# Reworking a Nanobody Against an Oligopeptidase A N-terminal Domain, Swap by Swap

The target was an oligopeptidase A N-terminal domain-containing protein from *Aphanomyces*, and the binder was a nanobody of 126 residues. Both are numbered sequentially along the chains shown here.

Target sequence: MVNPLTRCVEDYSLPPFAQLRPDDIAPALRTAMAEFASDLVAIEDDLACPDAEISWESVMDRLEIIDDPLERLWSIVTQLMQVVNVPELRAAHADVQEEIVSLQSKRAQSLVVFQAMTTLRHSAAYESYTTEQQVYVVRVYEEESSAIKFPH

Starting nanobody: QVQLVESGGGSVQAGGSLRLSCAASGNTLSKYAVGWFRQAPGKEREGVAALRSSQGITYYADSVKGRFTVSLDNAKNTVYLQMNSLKPEDTALYYCAALKYVPLIRLLRPGAYSYWGQGTQVTVSA

Co-folded model of the target and the binder:
């Protein structure tokens, strides 16, 4: 964890753009992806328990917490490409991009997360959510229902 | 929501061992990330060891790997830090901290935690 790109995500420090090299990108992103995957499994395991507490905190806030480090890293790389657009940086970006998209797809298609969101959608607490929260829950529910296709 | 009380600190000769305890009340630590932190005079608080109980994941600072072990006793709702082969540079006030949801990449960051104990002093003489 001496990679300067990883450091700024760990402590919210400003990106040290002068110190960043194309060779730093893939190791930092792949470490963050592996840690994200482990965090997602932890969420899924907890939510699958029969006595799981299903709430905005245990589902939506928790997902946002694990999304943040990887999203921040990817944003930094994207910003760096807009400023320093060299072949080595483009190659590093391309190498990781497909992996990130695959991981985001797996996260979006989690059946356990979908089932938890369905519980939220039908909970009494749903009526007290903000309009933005309600729209987000409905949008995810509609996307997963379409993917399932022809539910009973 | 959780209250933490550290104990087990003290003075020891270099090369010795100590075991710190962090007893929790108000909630069970099995659903929490728990970290051990330390602060030496004039230095910033730093992460030493942490665990995420639900997955059995443990994380250690490089300076303590192989010497320190963090563990959870669910029955006692207590997290331990076993410190072996102690060095004078391990001298510090040791804190435990907990929060229900902490991403792995921030497990050793003090800013990721909300509930803190009062601290217990560890002094290692040469």
């Amino acid at each position: 964890m001496v990679n300067p790109l990883t450091r700024c995500v760990e402590d919210y420090s400003l990106p040290p753009f002068a110190q960043l090299r194309p060779d730093d990108i893939a190791p930092a992103l792949r470490t963050a992806m592996a840690e994200f995957a482990s965090d997602l499994v932890a969420i899924e395991d907890d939510l699958a328990c029969p006595d799981a507490e299903i709430s905005w905190e245990s589902v939506m806030d928790r997902l946002e917490i694990i999304d943040d480090p990887l999203e921040r890293l990817w944003s930094i790389v994207t910003q760096l490409m807009q400023v320093v657009n060299v072949p080595e940086l483009r190659a590093a970006h391309a190498d990781v991009q497909e992996e990130i998209v695959s991981l985001q797809s797996k996260r979006a298609q989690s059946l356990v997360v979908f089932q938890a969101m369905t519980t939220l959608r039908h909970s009494a607490a749903y009526e007290s959510y903000t309009t933005e929260q309600q729209v987000y829950v409905v949008r995810v529910y509609e996307e997963e229902s379409s993917a399932i296709k022809f539910p009973h | 929501q959780v209250q933490l009380v550290e104990s087990g600190g003290g003075s020891v000769q270099a090369g010795g061992s100590l075991r710190l305890s962090c007893a929790a009340s108000g909630n069970t630590l099995s659903k929490y990330a728990v970290g051990w932190f330390r602060q030496a005079p004039g230095k910033e608080r730093e992460g030493v060891a942490a665990l995420r109980s639900s997955q059995g994941i443990t994380y250690y600072a490089d300076s303590v790997k192989g010497r320190f072990t963090v563990s959870l006793d669910n029955a006692k709702n207590t997290v331990y830090l076993q410190m072996n082969s102690l060095k004078p540079e391990d001298t510090a006030l040791y804190y435990c901290a907990a929060l229900k949801y902490v991403p792995l990449i921030r497990l050793l960051r003090p800013g990721a935690y909300s509930y803190w104990g009062q601290g217990t002093q560890v002094t290692v003489s040469a």

## The site and the starting interface

The nanobody faced a largely helical surface of the target, bordered by a loop running from Leu5 to Glu10. Much of it is acidic, with Glu10, Glu35, Asp39, Glu53, Glu57 and Asp68 all close by. Between the acids lie greasy patches around Val9, Ile65, Pro69 and Leu73, and two basic residues, Arg7 and Arg62.

In the starting design, Arg52 and Tyr59 of CDR2 reached Asp39 and Glu35, while CDR3 supplied most of the remaining contacts. All structures here are computer models, and every effect on binding is an estimate drawn from them that no experiment has yet tested. Each round below was compared with the running best, which at first was the starting design.

## Tyr101 to Phe with Val102 to Tyr

The first round made two neighboring swaps in CDR3, Tyr101 to Phe and Val102 to Tyr. With this pair, the nanobody was predicted to grip the target far worse. Tyr101 had lain against the target's Glu57 and Arg62, whereas Val102 had no steady contact. The model could not settle on a reliable pose for the variant, so the contacts do not explain the loss. The missing hydroxyl at 101 or the added bulk at 102 may have mattered. The starting design remained the running best.

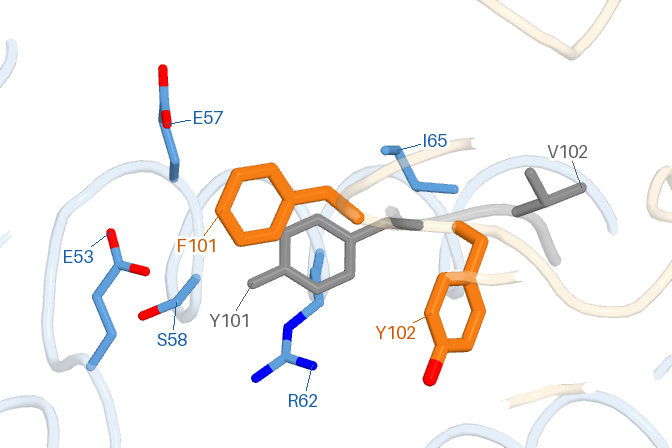
With Tyr101 to Phe and Val102 to Tyr, the old side chains are gray, the new ones orange, and target residues including Glu57, Arg62 and Ile65 blue. These views use one predicted model apiece and draw its polar contacts as dashes; only those that persist from model to model count as bonds in the text.

## Pro103 to Ala with Arg106 to Phe

With Pro103 to Ala and Arg106 to Phe introduced, the predicted affinity of the nanobody for the target rose. Arg106 had formed a salt bridge with Asp68 and hydrogen bonds to Tyr12 and the backbone of Val9. Phe106 gave these up and lay against Glu10 and Pro69. Ala103 still touched Ile65 but no longer Pro69, and the binder's Arg109 gained a salt bridge with Glu10. An aromatic ring probably suits the greasy surface of Pro69, though the round did not separate the two swaps. Both were carried forward.

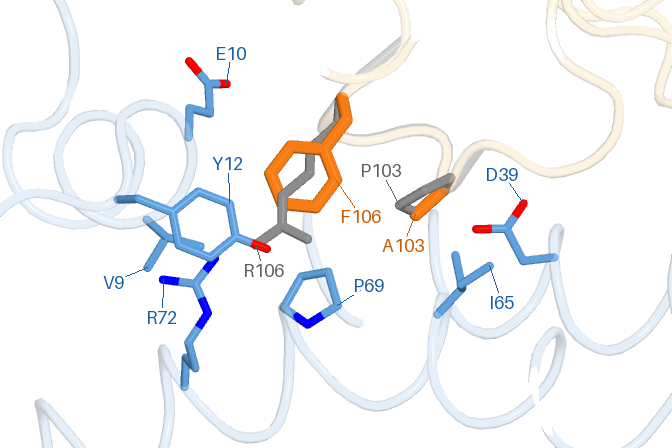
Arg106 to Phe and Pro103 to Ala are shown near the target's Val9, Glu10, Ile65 and Pro69.

## Arg52 to Glu with Phe106 to Ile

With Arg52 to Glu and Phe106 to Ile installed, the nanobody was expected to prove a far inferior binder. In the running best, Arg52 sat near the target's Arg62, a like charge, and Phe106 covered Glu10 and Pro69. No dependable pose emerged for the variant, so neither new side chain could be assigned a contact. Isoleucine is greasy but lacks a ring, which may have cost contact at 106; the share due to Glu52 is unknown. Neither swap was kept.

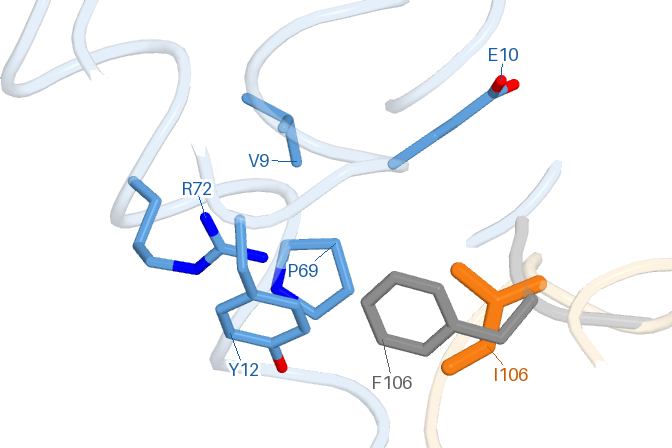
Phe106 to Ile is laid onto the earlier design's pose, near the target's Val9, Glu10, Tyr12 and Pro69.

## Ala103 to Met with Leu104 to Ile

As a variant of the running best, the design with Ala103 to Met and Leu104 to Ile was predicted to be a much weaker binder of the target. Ala103 had touched Ile65. Leu104 had lain against Glu35 and Asp39, with its backbone hydrogen-bonded to Asp39. The modeled pose was too uncertain to show what replaced these contacts. Methionine is much larger than alanine and may have crowded the interface, but the changed shape at 104 could equally be responsible. The running best stood.

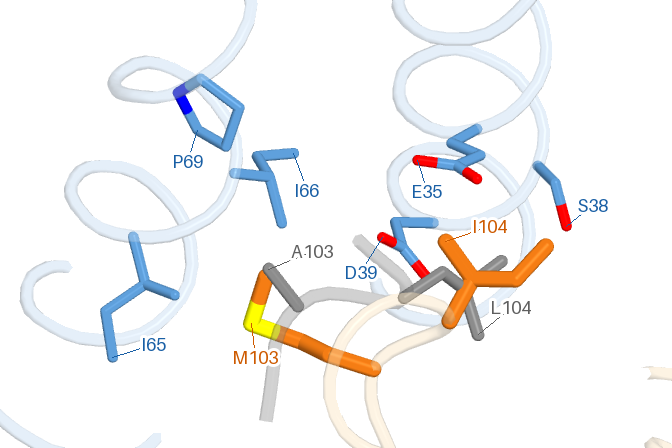
Leu104 to Ile and Ala103 to Met are shown with the target's Glu35, Asp39, Ile65 and Pro69.

## Leu104 to Ala with Arg109 to Ile

With Leu104 to Ala and Arg109 to Ile, the nanobody was predicted to grip the target worse. Ala104 kept its contact with Glu35 and its backbone hydrogen bond to Asp39, but its side chain no longer lay against Asp39. Ile109 lost the salt bridge with Glu10 and only grazed that residue. Elsewhere, Tyr59 lost its hydrogen bond to Glu35, while Ser54 gained one to Asp46. An uncharged isoleucine cannot pair with Glu10, a likely part of the loss, though the shortened residue 104 may also have contributed. Both swaps were dropped.

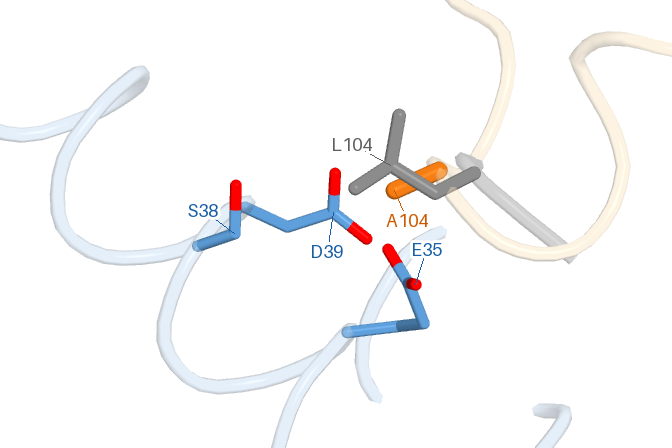
Leu104 to Ala is shown beside the target's Glu35, Ser38 and Asp39.

## Tyr101 to Glu with Phe106 to Tyr

With Tyr101 to Glu and Phe106 to Tyr introduced, the predicted affinity of the nanobody fell sharply. Tyr101 had rested on Glu57, Ser58 and Arg62, and Phe106 on Glu10 and Pro69. The variant yielded no trustworthy pose. Glu101 would bring a negative charge close to Glu57, a plausible source of repulsion even with Arg62 nearby, but this round alone could not assign the blame. The running best was unchanged.

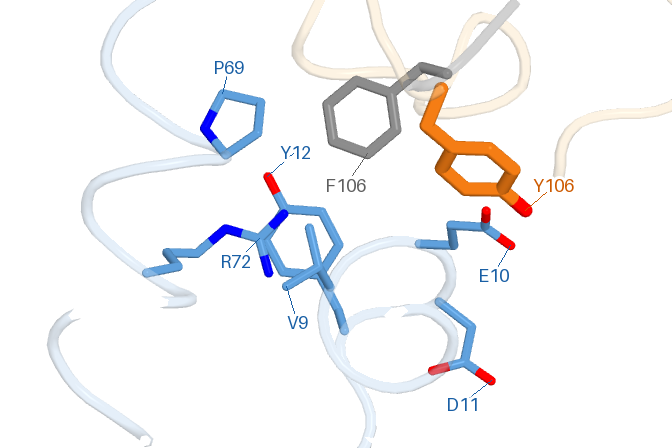
Phe106 to Tyr is shown among the target's Val9, Glu10, Tyr12 and Pro69.

## Ile105 to Tyr with Ala112 to Gly

With Ile105 to Tyr and Ala112 to Gly installed, the nanobody was expected to prove a superior binder. Ile105 had touched only Pro69. Tyr105 lay against Val9, Glu35 and Pro69, and its side chain hydrogen-bonded to the backbone of Thr6. Residue 112 had no steady target contact before or after. Two contacts were lost: Tyr59's hydrogen bond to Glu35 and Leu104's packing against Asp39. Tyrosine's larger, aromatic and partly polar side chain probably helped, although Gly112 was never tested apart from it. Both swaps joined the running best.

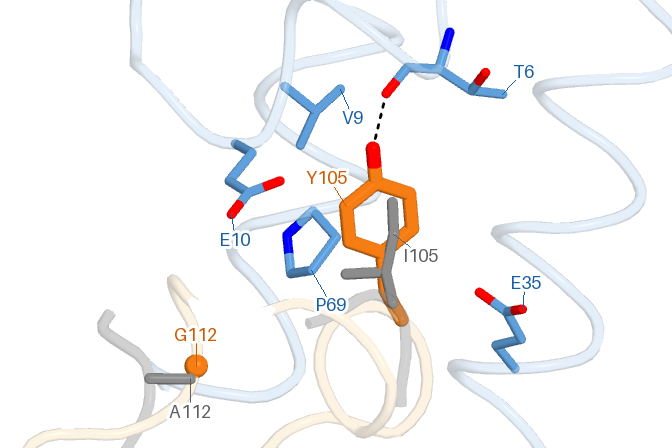
Ile105 to Tyr and Ala112 to Gly are shown with the target's Thr6, Val9, Glu35 and Pro69.

## Leu104 to Asp with Phe106 to Met

As a variant of the running best, the design with Leu104 to Asp and Phe106 to Met was predicted to be a much weaker binder of the target. Leu104 had lain against Glu35, its backbone hydrogen-bonded to Asp39, and Phe106 had covered Glu10 and Pro69. The variant's pose could not be modeled with confidence. Asp104 would place a negative charge beside two acids, so repulsion is a reasonable inference, but the loss of the ring at 106 came with it. Neither swap was retained.

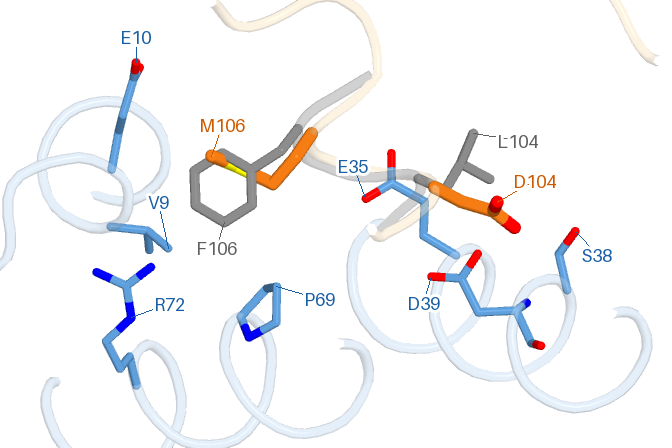
Phe106 to Met and Leu104 to Asp are laid onto the earlier design's pose, near the target's Glu10, Glu35, Asp39 and Pro69.

## Phe106 to Tyr

With Phe106 to Tyr as the only swap, the nanobody was predicted to grip the target about the same. Tyr106 stayed against Pro69 and formed hydrogen bonds to Asp68 and the backbone of Val9, but it lost the packing against Glu10. The new polar contacts seem to have roughly offset that loss, while the aromatic ring was preserved. The running best kept Phe106.

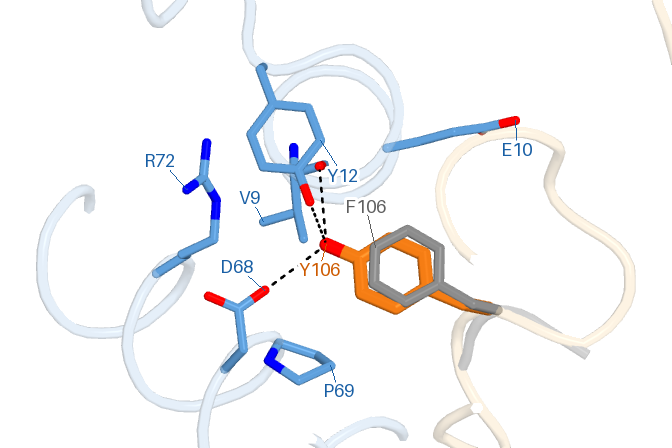
Phe106 to Tyr is shown with the target's Val9, Glu10, Asp68 and Pro69.

## Leu99 to Gly

With Leu99 to Gly introduced, the predicted affinity of the nanobody for the target rose. Residue 99 had no steady target contact in either form, so any benefit was indirect. Gln55 gained a hydrogen bond to the backbone of Ser38, and Tyr59 regained its hydrogen bond to Glu35 and packed against it. In exchange, Lys100 lost a salt bridge with Glu57 and Ala103 lost its contact with Ile65. Glycine's small size may have let the loop settle differently, but the contacts do not prove it. Gly99 was carried forward.

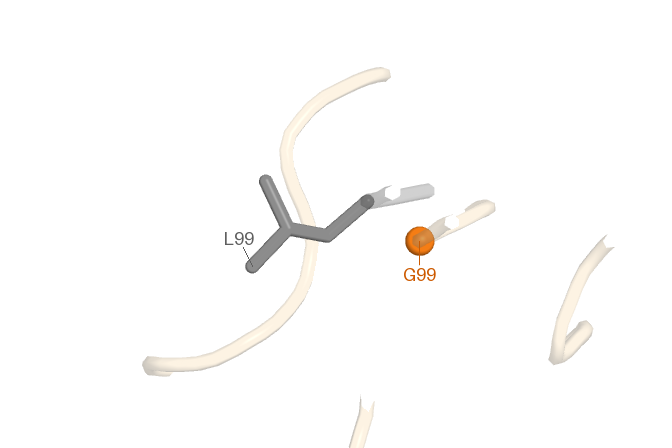
Leu99 to Gly is shown alone, as no target residue lies close enough to be drawn.

## Tyr105 to Glu with Pro110 to Ser

With Tyr105 to Glu and Pro110 to Ser installed, the nanobody was expected to prove a far inferior binder. In the running best, Tyr105's side chain hydrogen-bonded to the backbones of Leu5, Arg7 and Cys8, and its own backbone bonded to Arg7. It also lay against Arg7, Val9, Ala32, Pro69 and Leu73. Pro110 merely brushed Glu10. No firm pose was found for the variant. A charged side chain without a ring probably suits this largely greasy pocket poorly, though Ser110 cannot be excluded as a cause. The running best held.

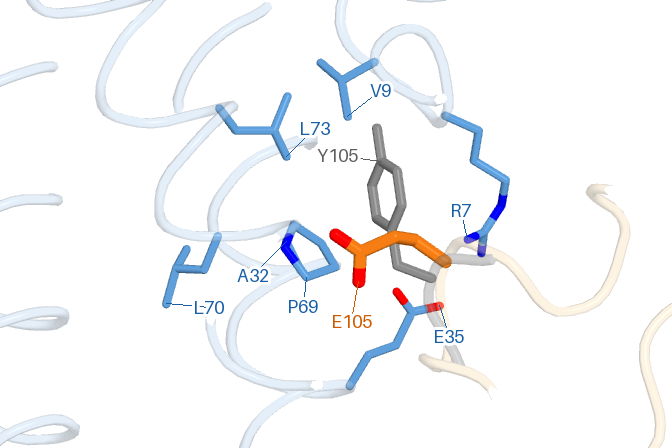
Tyr105 to Glu is laid onto the earlier design's pose, near the target's Arg7, Val9, Ala32, Pro69 and Leu73.

## Tyr105 to Gln

As a variant of the running best, the design with Tyr105 to Gln was predicted to be a weaker binder of the target. Gln105 kept contact with Ala32 and Pro69 and hydrogen-bonded to Glu35 through both side chain and backbone, but its bonds to the Leu5–Cys8 stretch disappeared. Tyr59 gained a hydrogen bond to Arg7, and Ala103 touched Ile65 again. These gains apparently did not repay the loss of the larger aromatic side chain. Tyr105 stayed.

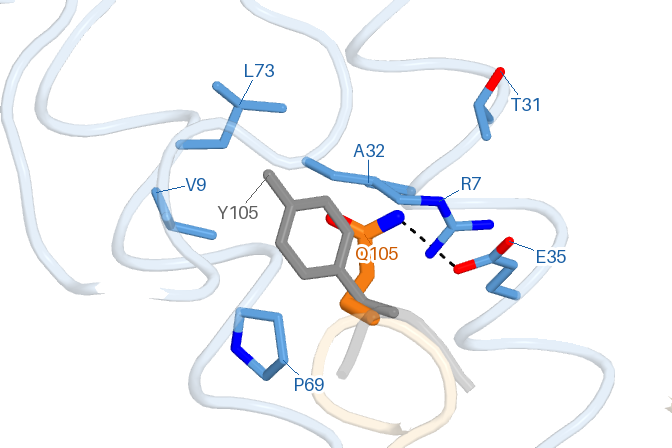
Tyr105 to Gln is shown with the target's Arg7, Ala32, Glu35, Pro69 and Leu73.

## Leu104 to Ala with Phe106 to Leu

With Leu104 to Ala and Phe106 to Leu, the nanobody was predicted to grip the target far worse. Ala104 kept Glu35 and the backbone hydrogen bond to Asp39 but lost its packing on Asp39. Leu106 had no steady contact, where Phe106 had covered Val9, Glu10 and Pro69. The whole pose shifted: Gln55 lost its bond to Ser38 and Tyr59 its contacts with Glu35, while Tyr105 gained a hydrogen bond to Tyr12. Both replacements are smaller, which may have left the interface underfilled. Neither was adopted.

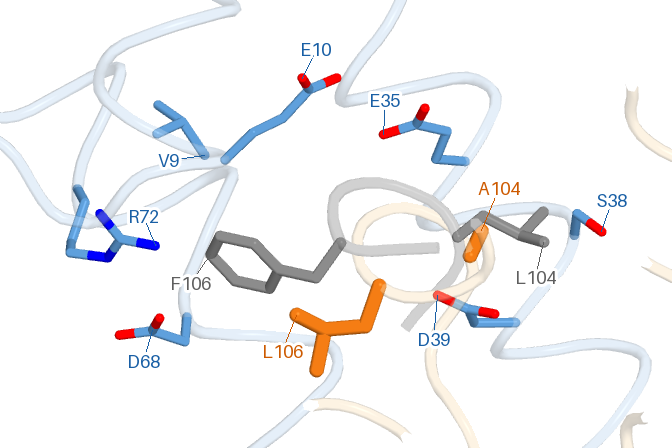
Leu104 to Ala and Phe106 to Leu are shown with the target's Val9, Glu10, Glu35 and Asp39.

## Ile57 to Leu with Phe106 to Met

With Ile57 to Leu and Phe106 to Met introduced, the predicted affinity of the nanobody fell sharply. In CDR2, Ile57 had only skimmed Ser38, and Leu57 had no steady contact. Met106 moved to Tyr12, abandoning Val9, Glu10 and Pro69, and Tyr59 lost its contacts with Glu35. Methionine's lack of an aromatic ring is a likely factor, but the swaps were not separated. The running best was retained.

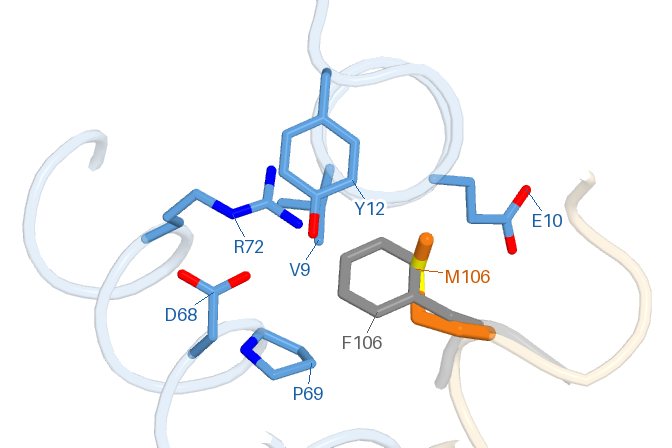
Phe106 to Met is shown with the target's Val9, Glu10, Tyr12 and Pro69.

## Gln55 to Arg with Phe106 to Gly

With Gln55 to Arg and Phe106 to Gly installed, the nanobody was expected to prove a far inferior binder. Gln55 had hydrogen-bonded to both the side chain and the backbone of Ser38, and Phe106 had covered Val9, Glu10 and Pro69. The variant's pose was unresolved. Glycine has no side chain to fill the space left by phenylalanine, which probably hurt; the effect of Arg55 remains unclear. Both swaps were rejected.

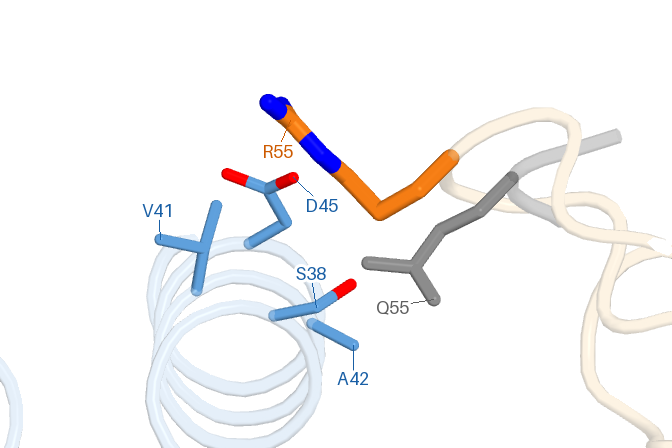
Gln55 to Arg is shown near the target's Ser38, Val41, Ala42 and Asp45.

## Ala103 to Leu with Arg109 to Ser

As a variant of the running best, the design with Ala103 to Leu and Arg109 to Ser was predicted to be a weaker binder of the target. Ala103 had made only light contacts, whereas Leu103 packed against Asp39, Ile43, Arg62 and Ile66. Ser109, however, lost the salt bridge with Glu10 and touched nothing steadily. The pose shifted, Tyr101 lost Glu57 and Arg62, and Arg52 took up hydrogen bonds to Ser38 as Gln55 lost its bond to that residue's backbone. Uncharged serine cannot replace arginine's pairing with Glu10, a probable but unisolated cause. Neither swap was kept.

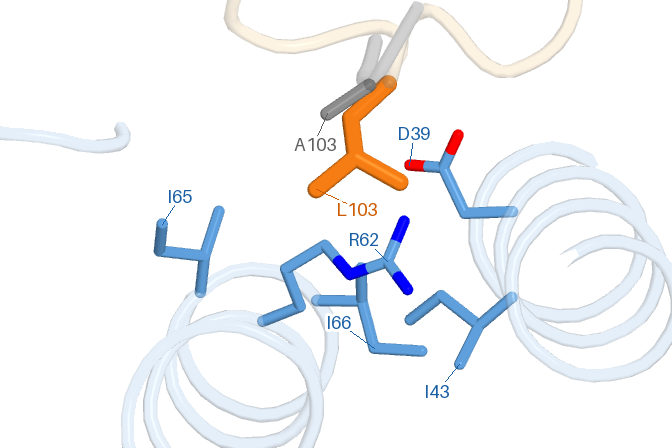
Ala103 to Leu is shown with the old binder laid onto the new pose, near the target's Asp39, Ile43, Arg62 and Ile66.

## Tyr101 to Leu

With Tyr101 to Leu as the only swap, the nanobody was predicted to grip the target far worse. Tyr101 had rested on Glu57, Ser58 and Arg62, and no reliable pose was recovered without it. Here the loss can be assigned to this position alone. Leucine has neither a ring nor a hydroxyl, and probably suits this mixed, charged surface less well. Tyr101 was retained.

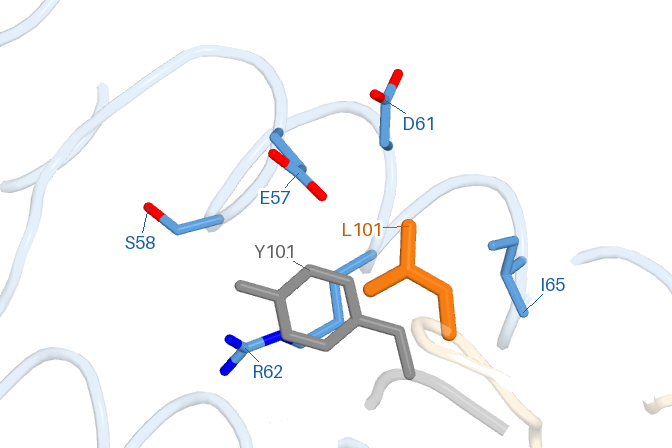
Tyr101 to Leu is shown with the target's Glu57, Ser58, Arg62 and Ile65.

## Leu104 to Ala

With Leu104 to Ala introduced on its own, the predicted affinity of the nanobody fell sharply. Ala104 again kept Glu35 and the backbone hydrogen bond to Asp39 but lost its side-chain packing on Asp39. Gln55's bond to the Ser38 backbone and Tyr59's contacts with Glu35 also vanished, while Tyr105 touched Thr6. Alanine is probably too small to hold this part of the interface together. Leu104 was kept.

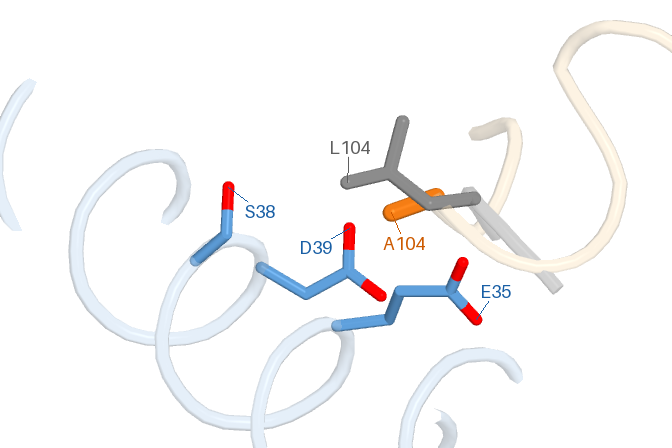
Leu104 to Ala is shown beside the target's Glu35, Ser38 and Asp39.

## The final design

The overall best was the design reached with Leu99 to Gly, added to Pro103 to Ala, Arg106 to Phe, Ile105 to Tyr and Ala112 to Gly. It was predicted to bind far better than the starting nanobody.

Final nanobody: QVQLVESGGGSVQAGGSLRLSCAASGNTLSKYAVGWFRQAPGKEREGVAALRSSQGITYYADSVKGRFTVSLDNAKNTVYLQMNSLKPEDTALYYCAAGKYVALYFLLRPGGYSYWGQGTQVTVSA

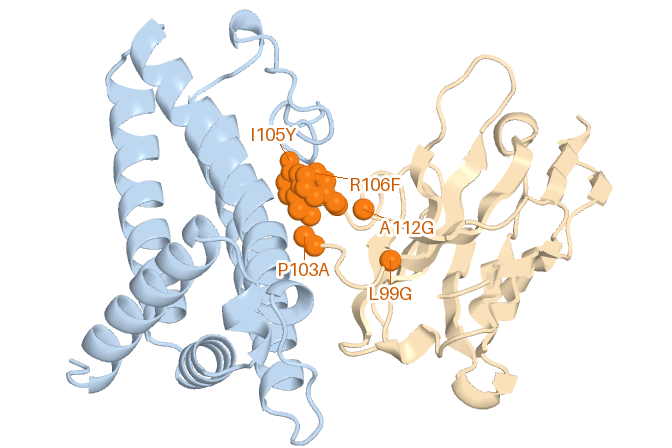
The whole final complex is shown with the target in pale blue, the binder in pale orange, and the side chains that differ from the start as orange spheres.

## What this target wants from a binder

The predictions favor a CDR3 that sets aromatic side chains against the target's mixed greasy and polar surface. Position 105 favors tyrosine, which reaches the Leu5–Cys8 backbone and packs near Pro69 and Leu73; glutamine alone was weaker. Position 106 favors a ring against Pro69: phenylalanine and tyrosine came out level, while isoleucine, leucine, methionine and glycine all appeared in losing pairs. Tyr101 should stay, since leucine alone was costly and its other replacements fared no better in pairs.

Leu104 needs its full greasy side chain beside Glu35 and Asp39, as alanine alone showed. Arg109 is best left positive to pair with Glu10, though both of its replacements were tested alongside other swaps. A small residue at 103 looks safer than a bulky one, with the same doubt. Glycine at 99 helped without touching the target, so positions behind the interface deserve attention too.

The clearest thing to avoid is new negative charge facing this acidic surface: acids at 52, 101, 104 and 105 all accompanied large predicted losses, though each came with a second swap. In CDR2, the predictions favor keeping Gln55 near Ser38 and Tyr59 near Glu35, contacts that often disappeared when CDR3 was disturbed.